# Design review: a minibinder for a Methylobacterium DUF5615 protein

The target was a DUF5615 domain-containing protein from Methylobacterium, possibly a single domain of it. The site comprised a helix, the C-terminal strand and nearby loops. All structures and binding effects described here were model predictions, and experiments might show something different.

Target sequence: MKRPWPTPPLPEAAPAKLIIRVLLDEGVPVSVARAFEGCGHVAIRHADVLAPGSDDLLVARTAQVNDATLIAIDKDMKRITGRYGEADPKFQLLNVIKIGCSEPLAAARIEQAMQLIELEWRFRCQQRGRRLYIEIGPHWIRTHR

The starting binder had 63 residues, including two strands and a helix, and could not be placed on the target with confidence.

Starting sequence: QEFDRGDGDYFLVPIGFRREGPDEITIDFRLVPAESMSEEEREQARRAFERYLRLFEEEAAAQ

In silico complex, binder last:
Amino acid sequence: MKRPWPTPPLPEAAPAKLIIRVLLDEGVPVSVARAFEGCGHVAIRHADVLAPGSDDLLVARTAQVNDATLIAIDKDMKRITGRYGEADPKFQLLNVIKIGCSEPLAAARIEQAMQLIELEWRFRCQQRGRRLYIEIGPHWIRTHR
Amino acid sequence: QEFDRGDGDYFLVPIGFRREGPDEITIDFRLVPAESMSEEEREQARRAFERYLRLFEEEAAAQ
């Protein structure tokens, strides 16, 4: 007798999940895209919407036009991805996740942080004049509102 | 540990909550392997994280 494996229990009911759109900057591993997609989100890869080597300003504006959170390596694009008050005023509302850990670790950290990312996204969507801003390090995560 | 693929049990341990400006709040979390924690520490971490979750839900509902 073979029976289909039981369907895993659904997680307990949670507030309706909001879909997050992300734009991966050129240097971000594709495994990060898969991490977001595996949780039901939309990942836009740099190559899908931008020419190789596009300057940082264009990348950031492309994310904004696509209503996407920019996923960027922490050491890059500091004038665009800086904290509140440190970035160019044009980008103070840019949604950002900065990867400050090694690239092989990035997808794992995104997966471990996904529930937090989703909570911060919900908070951002319920507030006017706010952005999602998360920094992901090798052993820490920092959120800004 | 940098090799950690994220498969093991980890806790997001809230370690700080700061208001740095009128509209700027910073919340810091530490990623701690569960095996490095006593059962009491794990329970405290779970409760702390659930409290942060509830604060987010309460703030979202009030908005």
């Amino acid at each position: 007798m073979k029976r289909p494996w039981p369907t895993p229990p659904l997680p307990e009911a949670a507030p309706a999940k909001l879909i997050i759109r992300v734009l991966l900057d050129e240097g971000v591993p594709v495994s990060v895209a898969r991490a977001f997609e595996g949780c039901g989100h939309v990942a836009i890869r740099h190559a899908d919407v931008l020419a190789p080597g596009s300057d940082d300003l264009l990348v950031a504006r492309t994310a904004q036009v696509n209503d996407a959170t920019l996923i960027a390596i922490d050491k890059d694009m500091k004038r665009i991805t800086g904290r509140y008050g440190e970035a160019d005023p044009k980008f103070q509302l840019l949604n950002v996740i900065k990867i400050g850990c090694s690239e092989p670790l990035a997808a794992a950290r995104i997966e471990q942080a996904m529930q937090l990312i989703e909570l911060e996204w919900r908070f951002r969507c319920q507030q006017r004049g706010r952005r999602l801003y998360i920094e992901i390090g090798p052993h820490w995560i920092r959120t800004h509102r | 540990q940098e090799f950690d693929r994220g498969d093991g049990d980890y806790f997001l341990v809230p370690i700080g909550f700061r208001r740095e400006g009128p509209d700027e709040i910073t919340i810091d979390f530490r990623l701690v392997p569960a095996e490095s924690m006593s059962e009491e520490e794990r329970e405290q971490a779970r409760r702390a994280f659930e409290r942060y979750l509830r604060l987010f839900e309460e703030e979202a509902a009030a908005q």

## The binder helix against the target helix

The first candidate swapped binder Asp4 to Tyr in the N-terminal loop, and Leu53 to Ile and Phe56 to Ser in the helix. The old residues had no assignable contacts. Following these swaps, the target was predicted to be bound far better than by the starting design, and all three were carried forward.

Tyr4 made a backbone hydrogen bond to target Gln115, Ile53 rested on target Leu119, and Ser56 lay against target Phe123 while hydrogen bonding to Arg145. A small polar residue may have let the helix settle where phenylalanine could not, although no swap was tested alone.

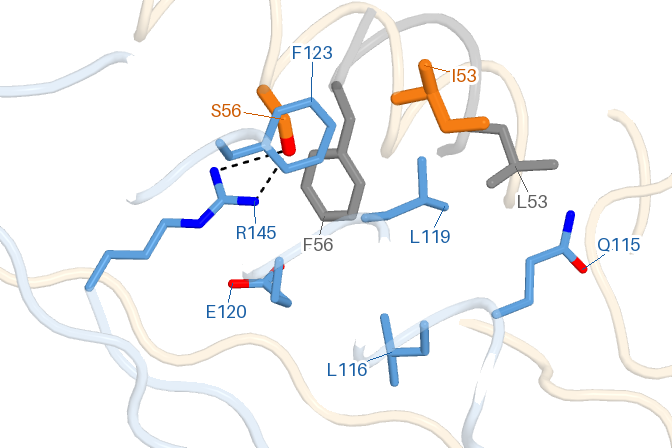
Binder Phe56 to Ser and Leu53 to Ile, with old side chains gray, new ones orange, and target residues including Leu119, Phe123 and Arg145 blue. Each close-up shows one of several predicted models, with close polar atoms joined by dashes; some don't hold up in repeat predictions, and the text doesn't count them.

## The strands and the N-terminal loop

The next candidate swapped binder Arg5 to Glu, at a loop position with no lasting contact, and Ile27 to Val, where the second strand paired with the backbone of target Thr143. With these swaps, predicted binding was essentially unaffected, and they were not kept.

Glu5 found no partner either, and Val27 preserved the pairing, as suits another strand-favoring side chain. Binder Tyr52 gained a hydrogen bond to target Arg145 but left target Leu116, and binder Phe49 left target Leu119.

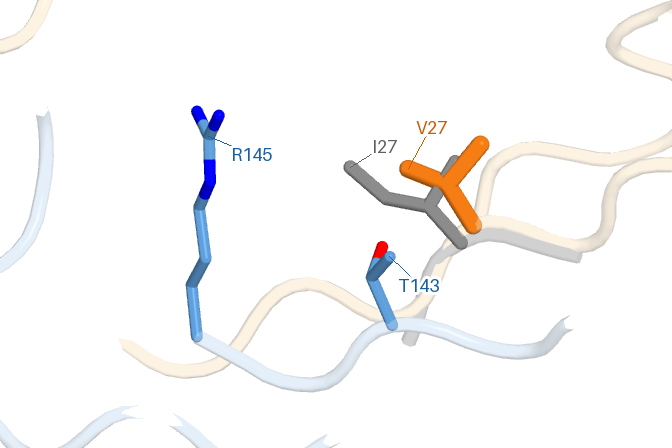
Binder Ile27 to Val, with target Thr143 and Arg145.

Binder Phe3 to Leu was tried with Leu12 to Arg. Phe3 had only grazed target Gln115, while Leu12, in the first strand, had sat against target Leu116 and Ile141. For this variant, the computed strength of binding shrank sharply.

No reliable placement remained. Putting a charge against a hydrophobic patch was the likelier cause, though the loop swap could have contributed.

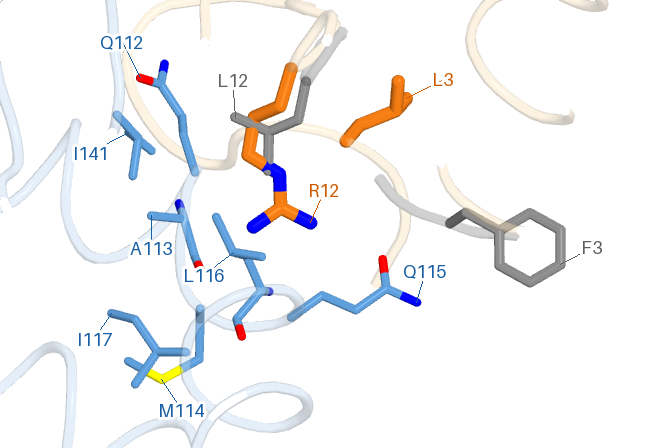
Binder Leu12 to Arg and Phe3 to Leu, laid onto the earlier pose, with target Gln115, Leu116 and Ile141.

Another candidate swapped binder Arg5 to Val and Leu31 to Gln. Arg5 had no steady partner. Leu31, in the second strand, had touched target Arg109, His139 and Ile141 and paired with the His139 backbone. In this variant, modelled recognition of the target was far poorer than in the best design so far.

The binder's position became uncertain. Glutamine can make the same backbone bond, so the loss of a nonpolar side chain seemed the more plausible explanation.

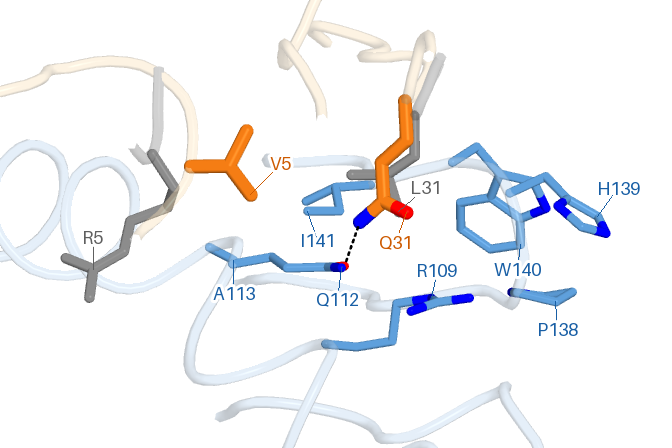
Binder Leu31 to Gln and Arg5 to Val, with target Arg109, His139 and Ile141.

## The end of the helix and the second strand

Three binder swaps came together: Glu24 to Asp, Ser56 to Asp and Glu59 to Lys. In the second strand, Glu24 had leaned on target Tyr84. In the helix, Ser56 had met target Phe123 and Arg145, and Glu59 had formed salt bridges with target Arg130 and Arg145. Compared with the best design so far, this candidate showed a large loss of predicted affinity.

Asp24 stayed on target Tyr84 and hydrogen bonded to His144. Asp56 bridged to both target arginines and bonded to Gln127, but Lys59 merely brushed target Arg145, and binder Ile53 left target Leu119. The new polar contacts apparently did not make up for lost packing and a positive charge beside the arginines.

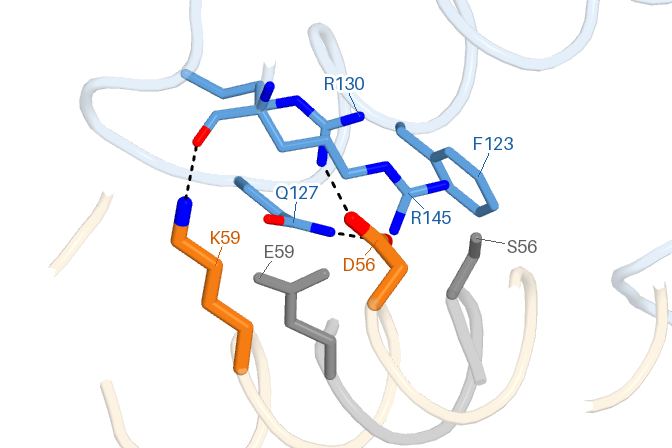
Binder Ser56 to Asp and Glu59 to Lys, with target Phe123, Gln127, Arg130 and Arg145.

The next candidate combined binder Arg5 to Asp, Glu24 to Ile and Ala60 to Tyr. Arg5 had lacked a stable contact, Glu24 had touched target Tyr84, and Ala60, near the helix end, had met target Gln126 and Gln127. With these swaps, the binder was expected to bind much less readily.

It had no dependable pose. Tyrosine might have crowded the helix end, but the three effects could not be separated.

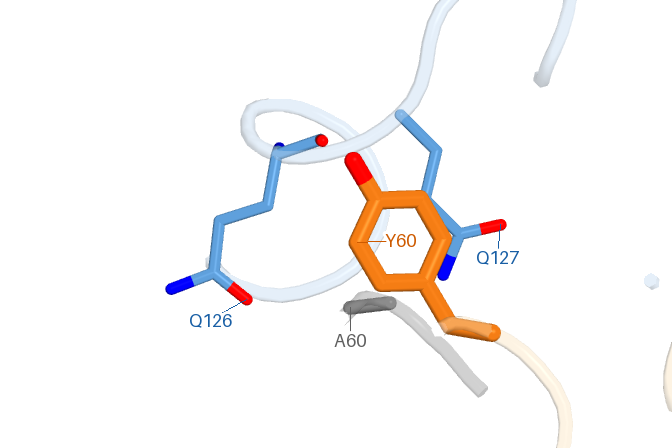
Binder Ala60 to Tyr, laid onto the earlier pose, with target Gln126 and Gln127.

Binder Asp28 to Glu was paired with Ser56 to Tyr. Asp28, in the second strand, had formed a salt bridge with target Arg142, and Ser56 had contacted target Phe123 and Arg145. Following these swaps, the target was predicted to be bound far worse than by the best design so far.

The complex could not be modelled confidently. Glutamate preserved the charge, whereas tyrosine restored a large ring at binder position 56, making bulk there the stronger suspect.

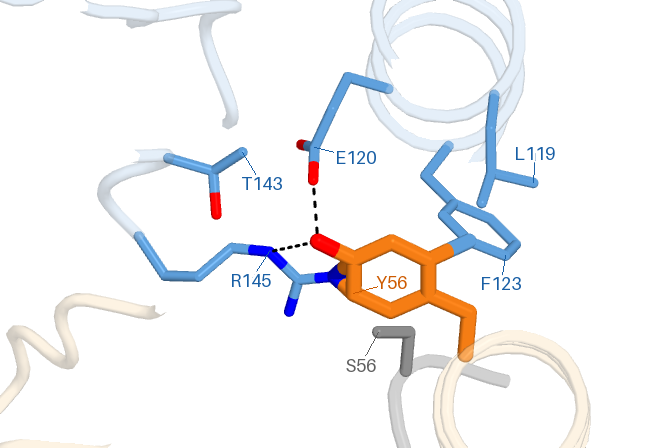
Binder Ser56 to Tyr, with target Leu119, Glu120, Phe123 and Arg145.

## The rim and the central hydrophobic patch

One candidate swapped binder Glu2 to Asp and Tyr10 to Ile. Glu2, in the loop, had made a backbone hydrogen bond to target Gln115, and Tyr10, in the first strand, had rested on target Gln112. Here computed binding was about unchanged, and neither swap was kept.

Asp2 lost its contact, Ile10 still reached target Gln112, and binder Leu31 picked up target Trp140. Neither the loop bond nor the aromatic ring appeared essential.

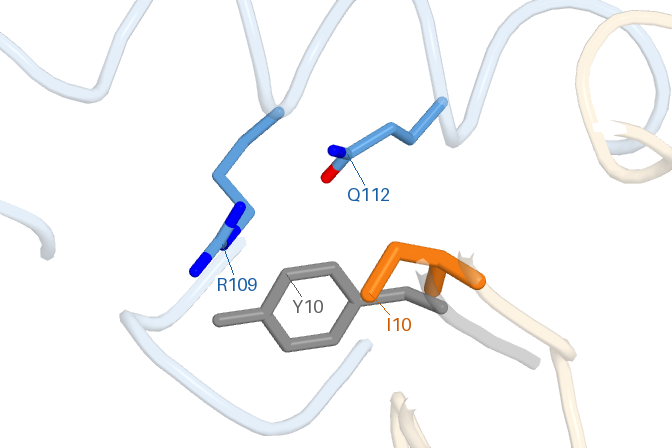
Binder Tyr10 to Ile, with target Arg109 and Gln112.

Binder Phe29 to Leu came with Tyr52 to Phe. In the second strand, Phe29 had covered target Leu116, Ile141 and Thr143 and paired with the Ile141 backbone. In the helix, Tyr52 had touched target Leu116 and Phe123 and hydrogen bonded to Glu120. For this variant, the predicted strength of binding fell steeply.

No trustworthy pose emerged. Both swaps were conservative, but shrinking a central side chain while removing a hydrogen-bonding hydroxyl may have been too much together.

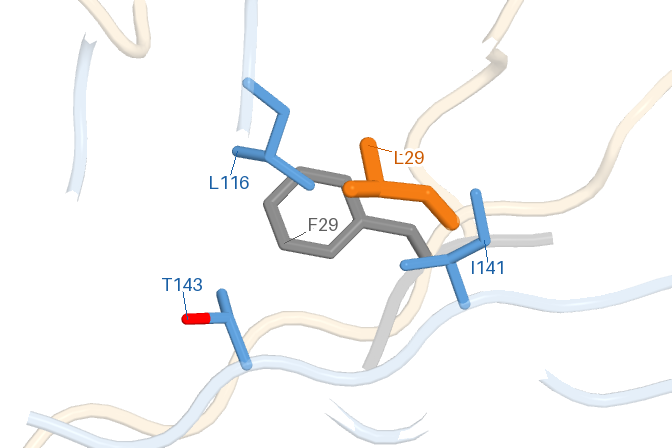
Binder Phe29 to Leu, with target Leu116, Ile141 and Thr143.

## Around the target's arginines and the strand pairing

The next candidate swapped binder Asp28 to Phe and Glu57 to Asp. Asp28 had bridged to target Arg142, while Glu57, in the helix, had only skimmed target Arg122 and Phe123. In this variant, modelled recognition was poorer than in the best design so far.

The binder adopted a different pose, with Phe28 on target Trp140 and Asp57 in a salt bridge with target Arg145. Losing the charge pair on the strand may have mattered, though the rearrangement obscured the cause.

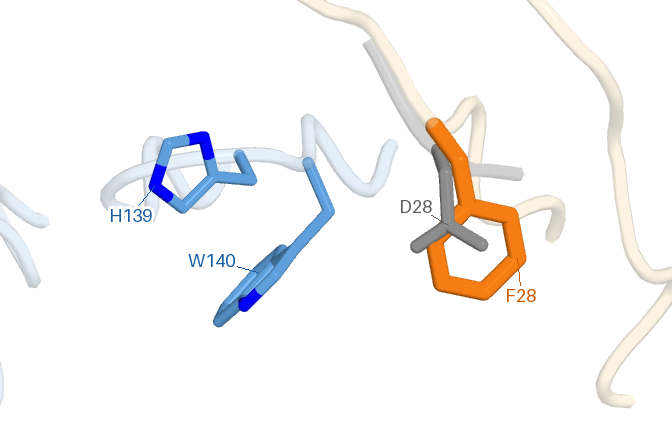
Binder Asp28 to Phe, with the old binder laid onto the new pose, beside target His139 and Trp140.

Binder Gln1 to His was tried with Ser56 to Tyr. The terminal Gln1 had hardly reached target Gln115, and Ser56 had engaged target Phe123 and Arg145. Against the best design so far, this candidate showed a large loss of computed affinity.

Its placement was unresolved. Tyr56 had now accompanied this result with two different partners, which strengthened the inference that the position had little room.

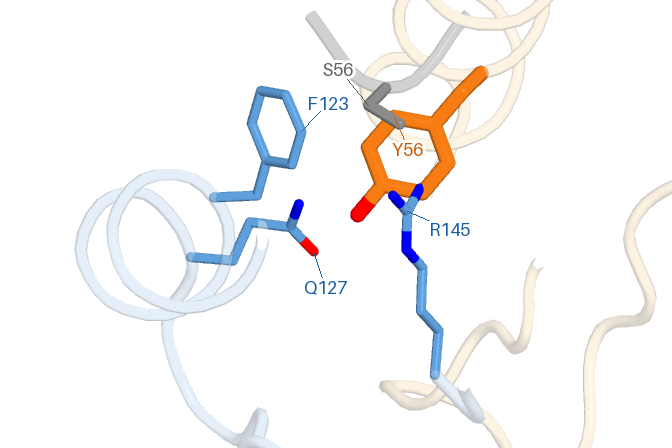
Binder Ser56 to Tyr, laid onto the earlier pose, with target Phe123, Gln127 and Arg145.

Another candidate joined binder Phe29 to Leu with Ser56 to Asp. Phe29 had spanned target Leu116, Ile141 and Thr143, and Ser56 had touched target Phe123 and bonded to Arg145. So altered, the binder was predicted to bind less readily.

Leu29 kept the backbone pairing, but its side chain reached only target Leu116. Asp56 touched target Phe123 without bonding to Arg145, and binder Glu59 lost its bridge to that arginine. Either change could have explained the decline. Since a pose survived, Leu29 alone was probably not why the earlier candidate with Phe52 had lost its own.

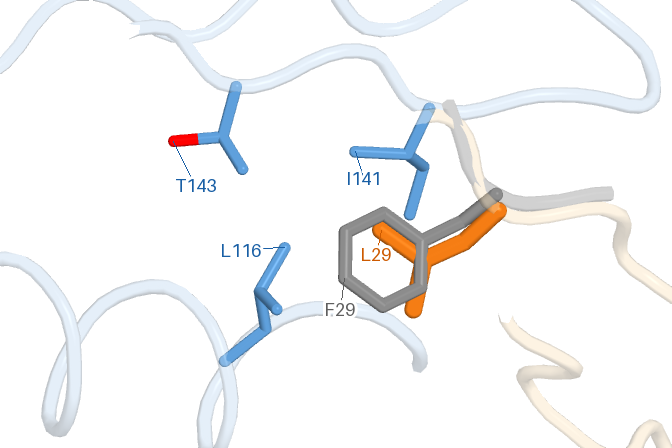
Binder Phe29 to Leu, with target Leu116, Ile141 and Thr143.

Binder Glu24 to Phe was combined with Tyr52 to Gly. Glu24 had lain against target Tyr84, and Tyr52 had contacted target Leu116, Glu120 and Phe123. After these swaps, the target was expected to be bound far more weakly than by the best design so far.

No convincing arrangement was found. Glycine removed the whole side chain and tends to destabilize helices, a plausible cause, although Phe24 could not be cleared.

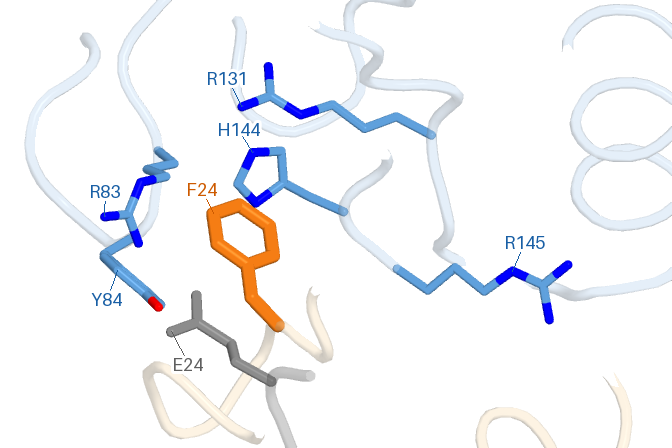
Binder Glu24 to Phe, with target Arg83, Tyr84, His144 and Arg145.

## The first strand and the chain ends

The next candidate swapped binder Glu2 to Gln and Leu12 to Arg. Glu2 had made a backbone bond to target Gln115, and Leu12 had nestled against target Leu116 and Ile141. With this pair, predicted binding suffered greatly.

The pose was again undefined. Binder position 2 had tolerated a change before, which pointed toward the arginine.

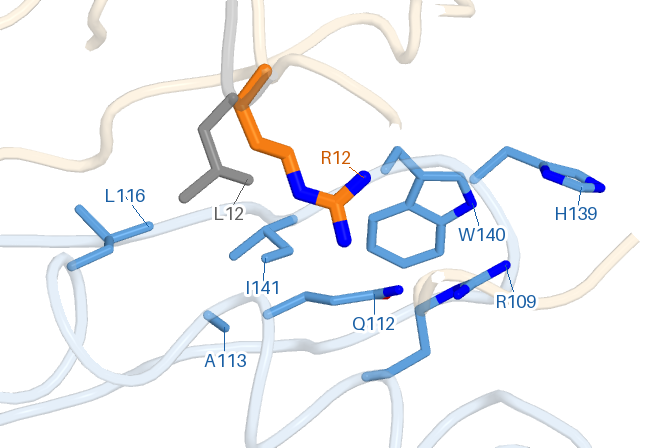
Binder Leu12 to Arg, laid onto the earlier pose, with target Arg109, Leu116 and Ile141.

Binder Leu12 to Arg was also tried with Ala60 to Asp and Gln63 to Met. Leu12 had met target Leu116 and Ile141, Ala60 target Gln126 and Gln127, and the terminal Gln63 target Gln127. For this variant, the modelled strength of binding dropped sharply.

Contacts could not be assigned. Every candidate carrying Arg12 had lost its pose, suggesting that this patch needed a nonpolar partner, though that swap never appeared alone.

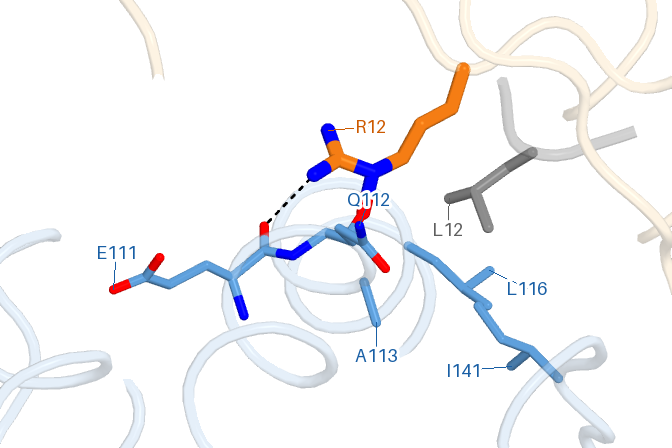
Binder Leu12 to Arg, with target Gln112, Leu116 and Ile141.

## The second strand and the surface around target Phe123

One candidate swapped binder Asp28 to Glu and Glu50 to Asp. Asp28 had paired with target Arg142, while Glu50, in the helix, had no persistent contact. In this variant, predicted recognition improved over the best design so far, and both swaps were carried forward.

Glu28 kept the salt bridge and also lay along target Trp140 and Arg142. Binder Phe49 moved from target Leu119 to Leu116, and binder Tyr52 gained packing and a hydrogen bond with target Arg145, which lost its bridge to binder Glu59. Glutamate's longer reach was a plausible benefit, though Asp50 might have helped indirectly. The result also further implicated Tyr56 in the earlier Glu28 candidate.

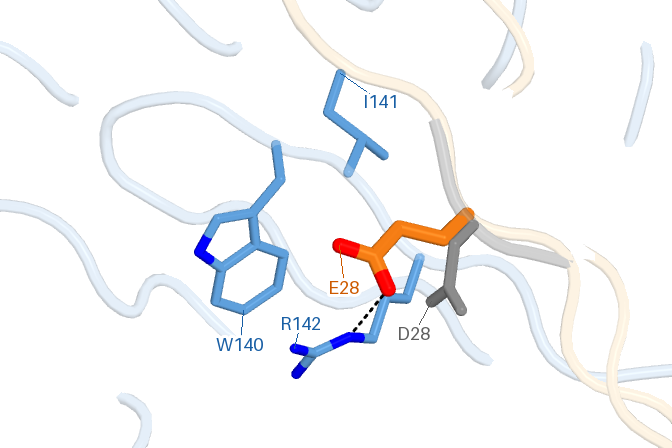
Binder Asp28 to Glu, with target Trp140, Ile141 and Arg142.

Binder Ile27 to Val was then paired with Ala60 to Ile. Ile27 had bonded to the backbone of target Thr143 and rested on Thr143 and Arg145, while Ala60 had touched target Phe123 and Gln126. Relative to the best design so far, this candidate showed a loss of predicted affinity.

Val27 retained only the backbone bond, and Ile60 reached nothing new. Binder Tyr52 stopped packing against target Arg145, although binder Leu12, Phe29 and Leu31 gained contacts with target Leu116, Thr143 and Trp140, respectively. Thinner packing around target Arg145 may have mattered, but Val27 had been tolerated earlier, so the cause stayed uncertain.

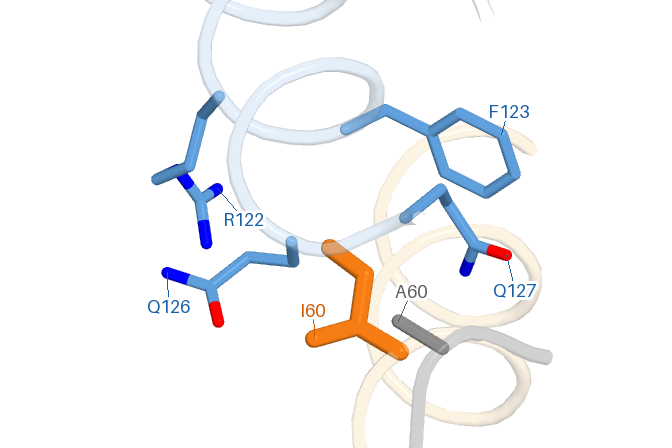
Binder Ala60 to Ile, with target Arg122, Phe123, Gln126 and Gln127.

Another candidate combined binder Glu59 to Val with Ala60 to Ile. Both old residues had touched target Phe123, and Ala60 had also met target Gln126. With these swaps, the binder was predicted to bind more readily, and both were kept.

The pose shifted. Val59 had no steady partner, while Ile60 lay against target Phe123, Arg130 and Arg145. Binder Leu12 gained contact with target Leu116 and Ile141, and binder Asp23 formed a salt bridge with target Arg130. In exchange, binder Ile27 left target Arg145, and binder Tyr52 lost target Leu119 and Glu120. Since Ile60 had also appeared in a weaker candidate, the benefit probably depended on the combination and its new seating.

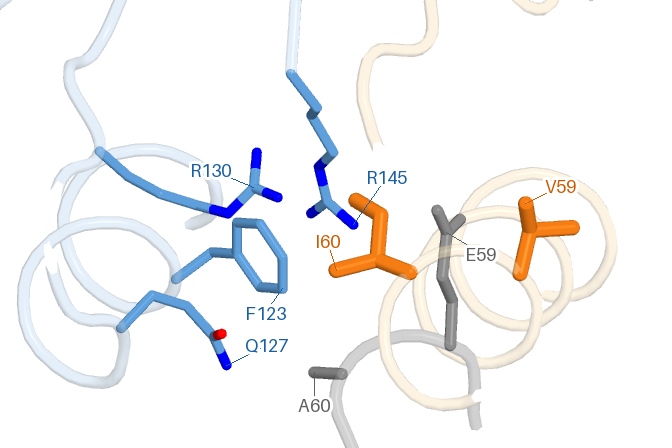
Binder Ala60 to Ile and Glu59 to Val, with the old binder laid onto the new pose, beside target Phe123, Gln127, Arg130 and Arg145.

## The whole interface

That candidate was the best overall, with a confidently modelled interface and far better predicted binding than the start. It carried Asp4 to Tyr, Asp28 to Glu, Glu50 to Asp, Leu53 to Ile, Phe56 to Ser, Glu59 to Val and Ala60 to Ile.

Final sequence: QEFYRGDGDYFLVPIGFRREGPDEITIEFRLVPAESMSEEEREQARRAFDRYIRLSEEVIAAQ

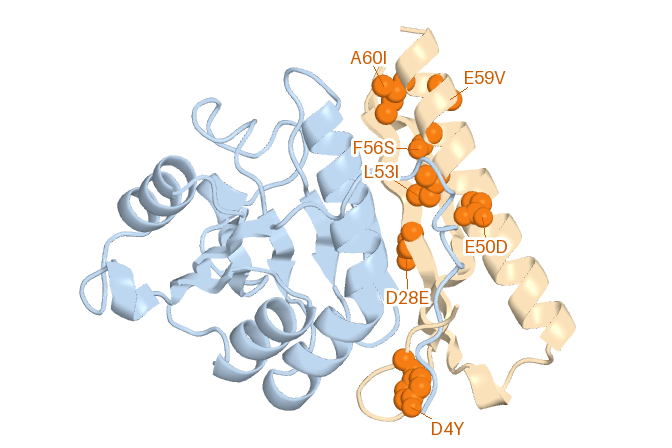
The final complex, with the target pale blue, the binder pale orange and side chains that differ from the start as orange spheres.

The predictions favored a binder that paired with the target's C-terminal strand, the backbones of binder Ile25, Ile27, Phe29 and Leu31 bonding to target Arg145, Thr143, Ile141 and His139. They also favored nonpolar cover, from binder Leu12, Phe29 and Leu31 over the patch formed by target Leu116 and Ile141, and from binder Phe49, Ile53 and Ile60 along target Leu116, Leu119 and Phe123. Acids suited the surrounding arginines, with binder Asp23, Glu28 and Glu57 meeting target Arg130, Arg142 and Arg145, while binder position 56 fared best as a small, neutral serine.

Because swaps always came in groups, the cautions remained inferences. The predictions argued most consistently against arginine at binder position 12 and an aromatic ring or aspartate at 56. More tentatively, they disfavored a polar residue at binder position 31, a smaller one at 29, loss of the acid at 28, lysine at 59 and replacement of Tyr52.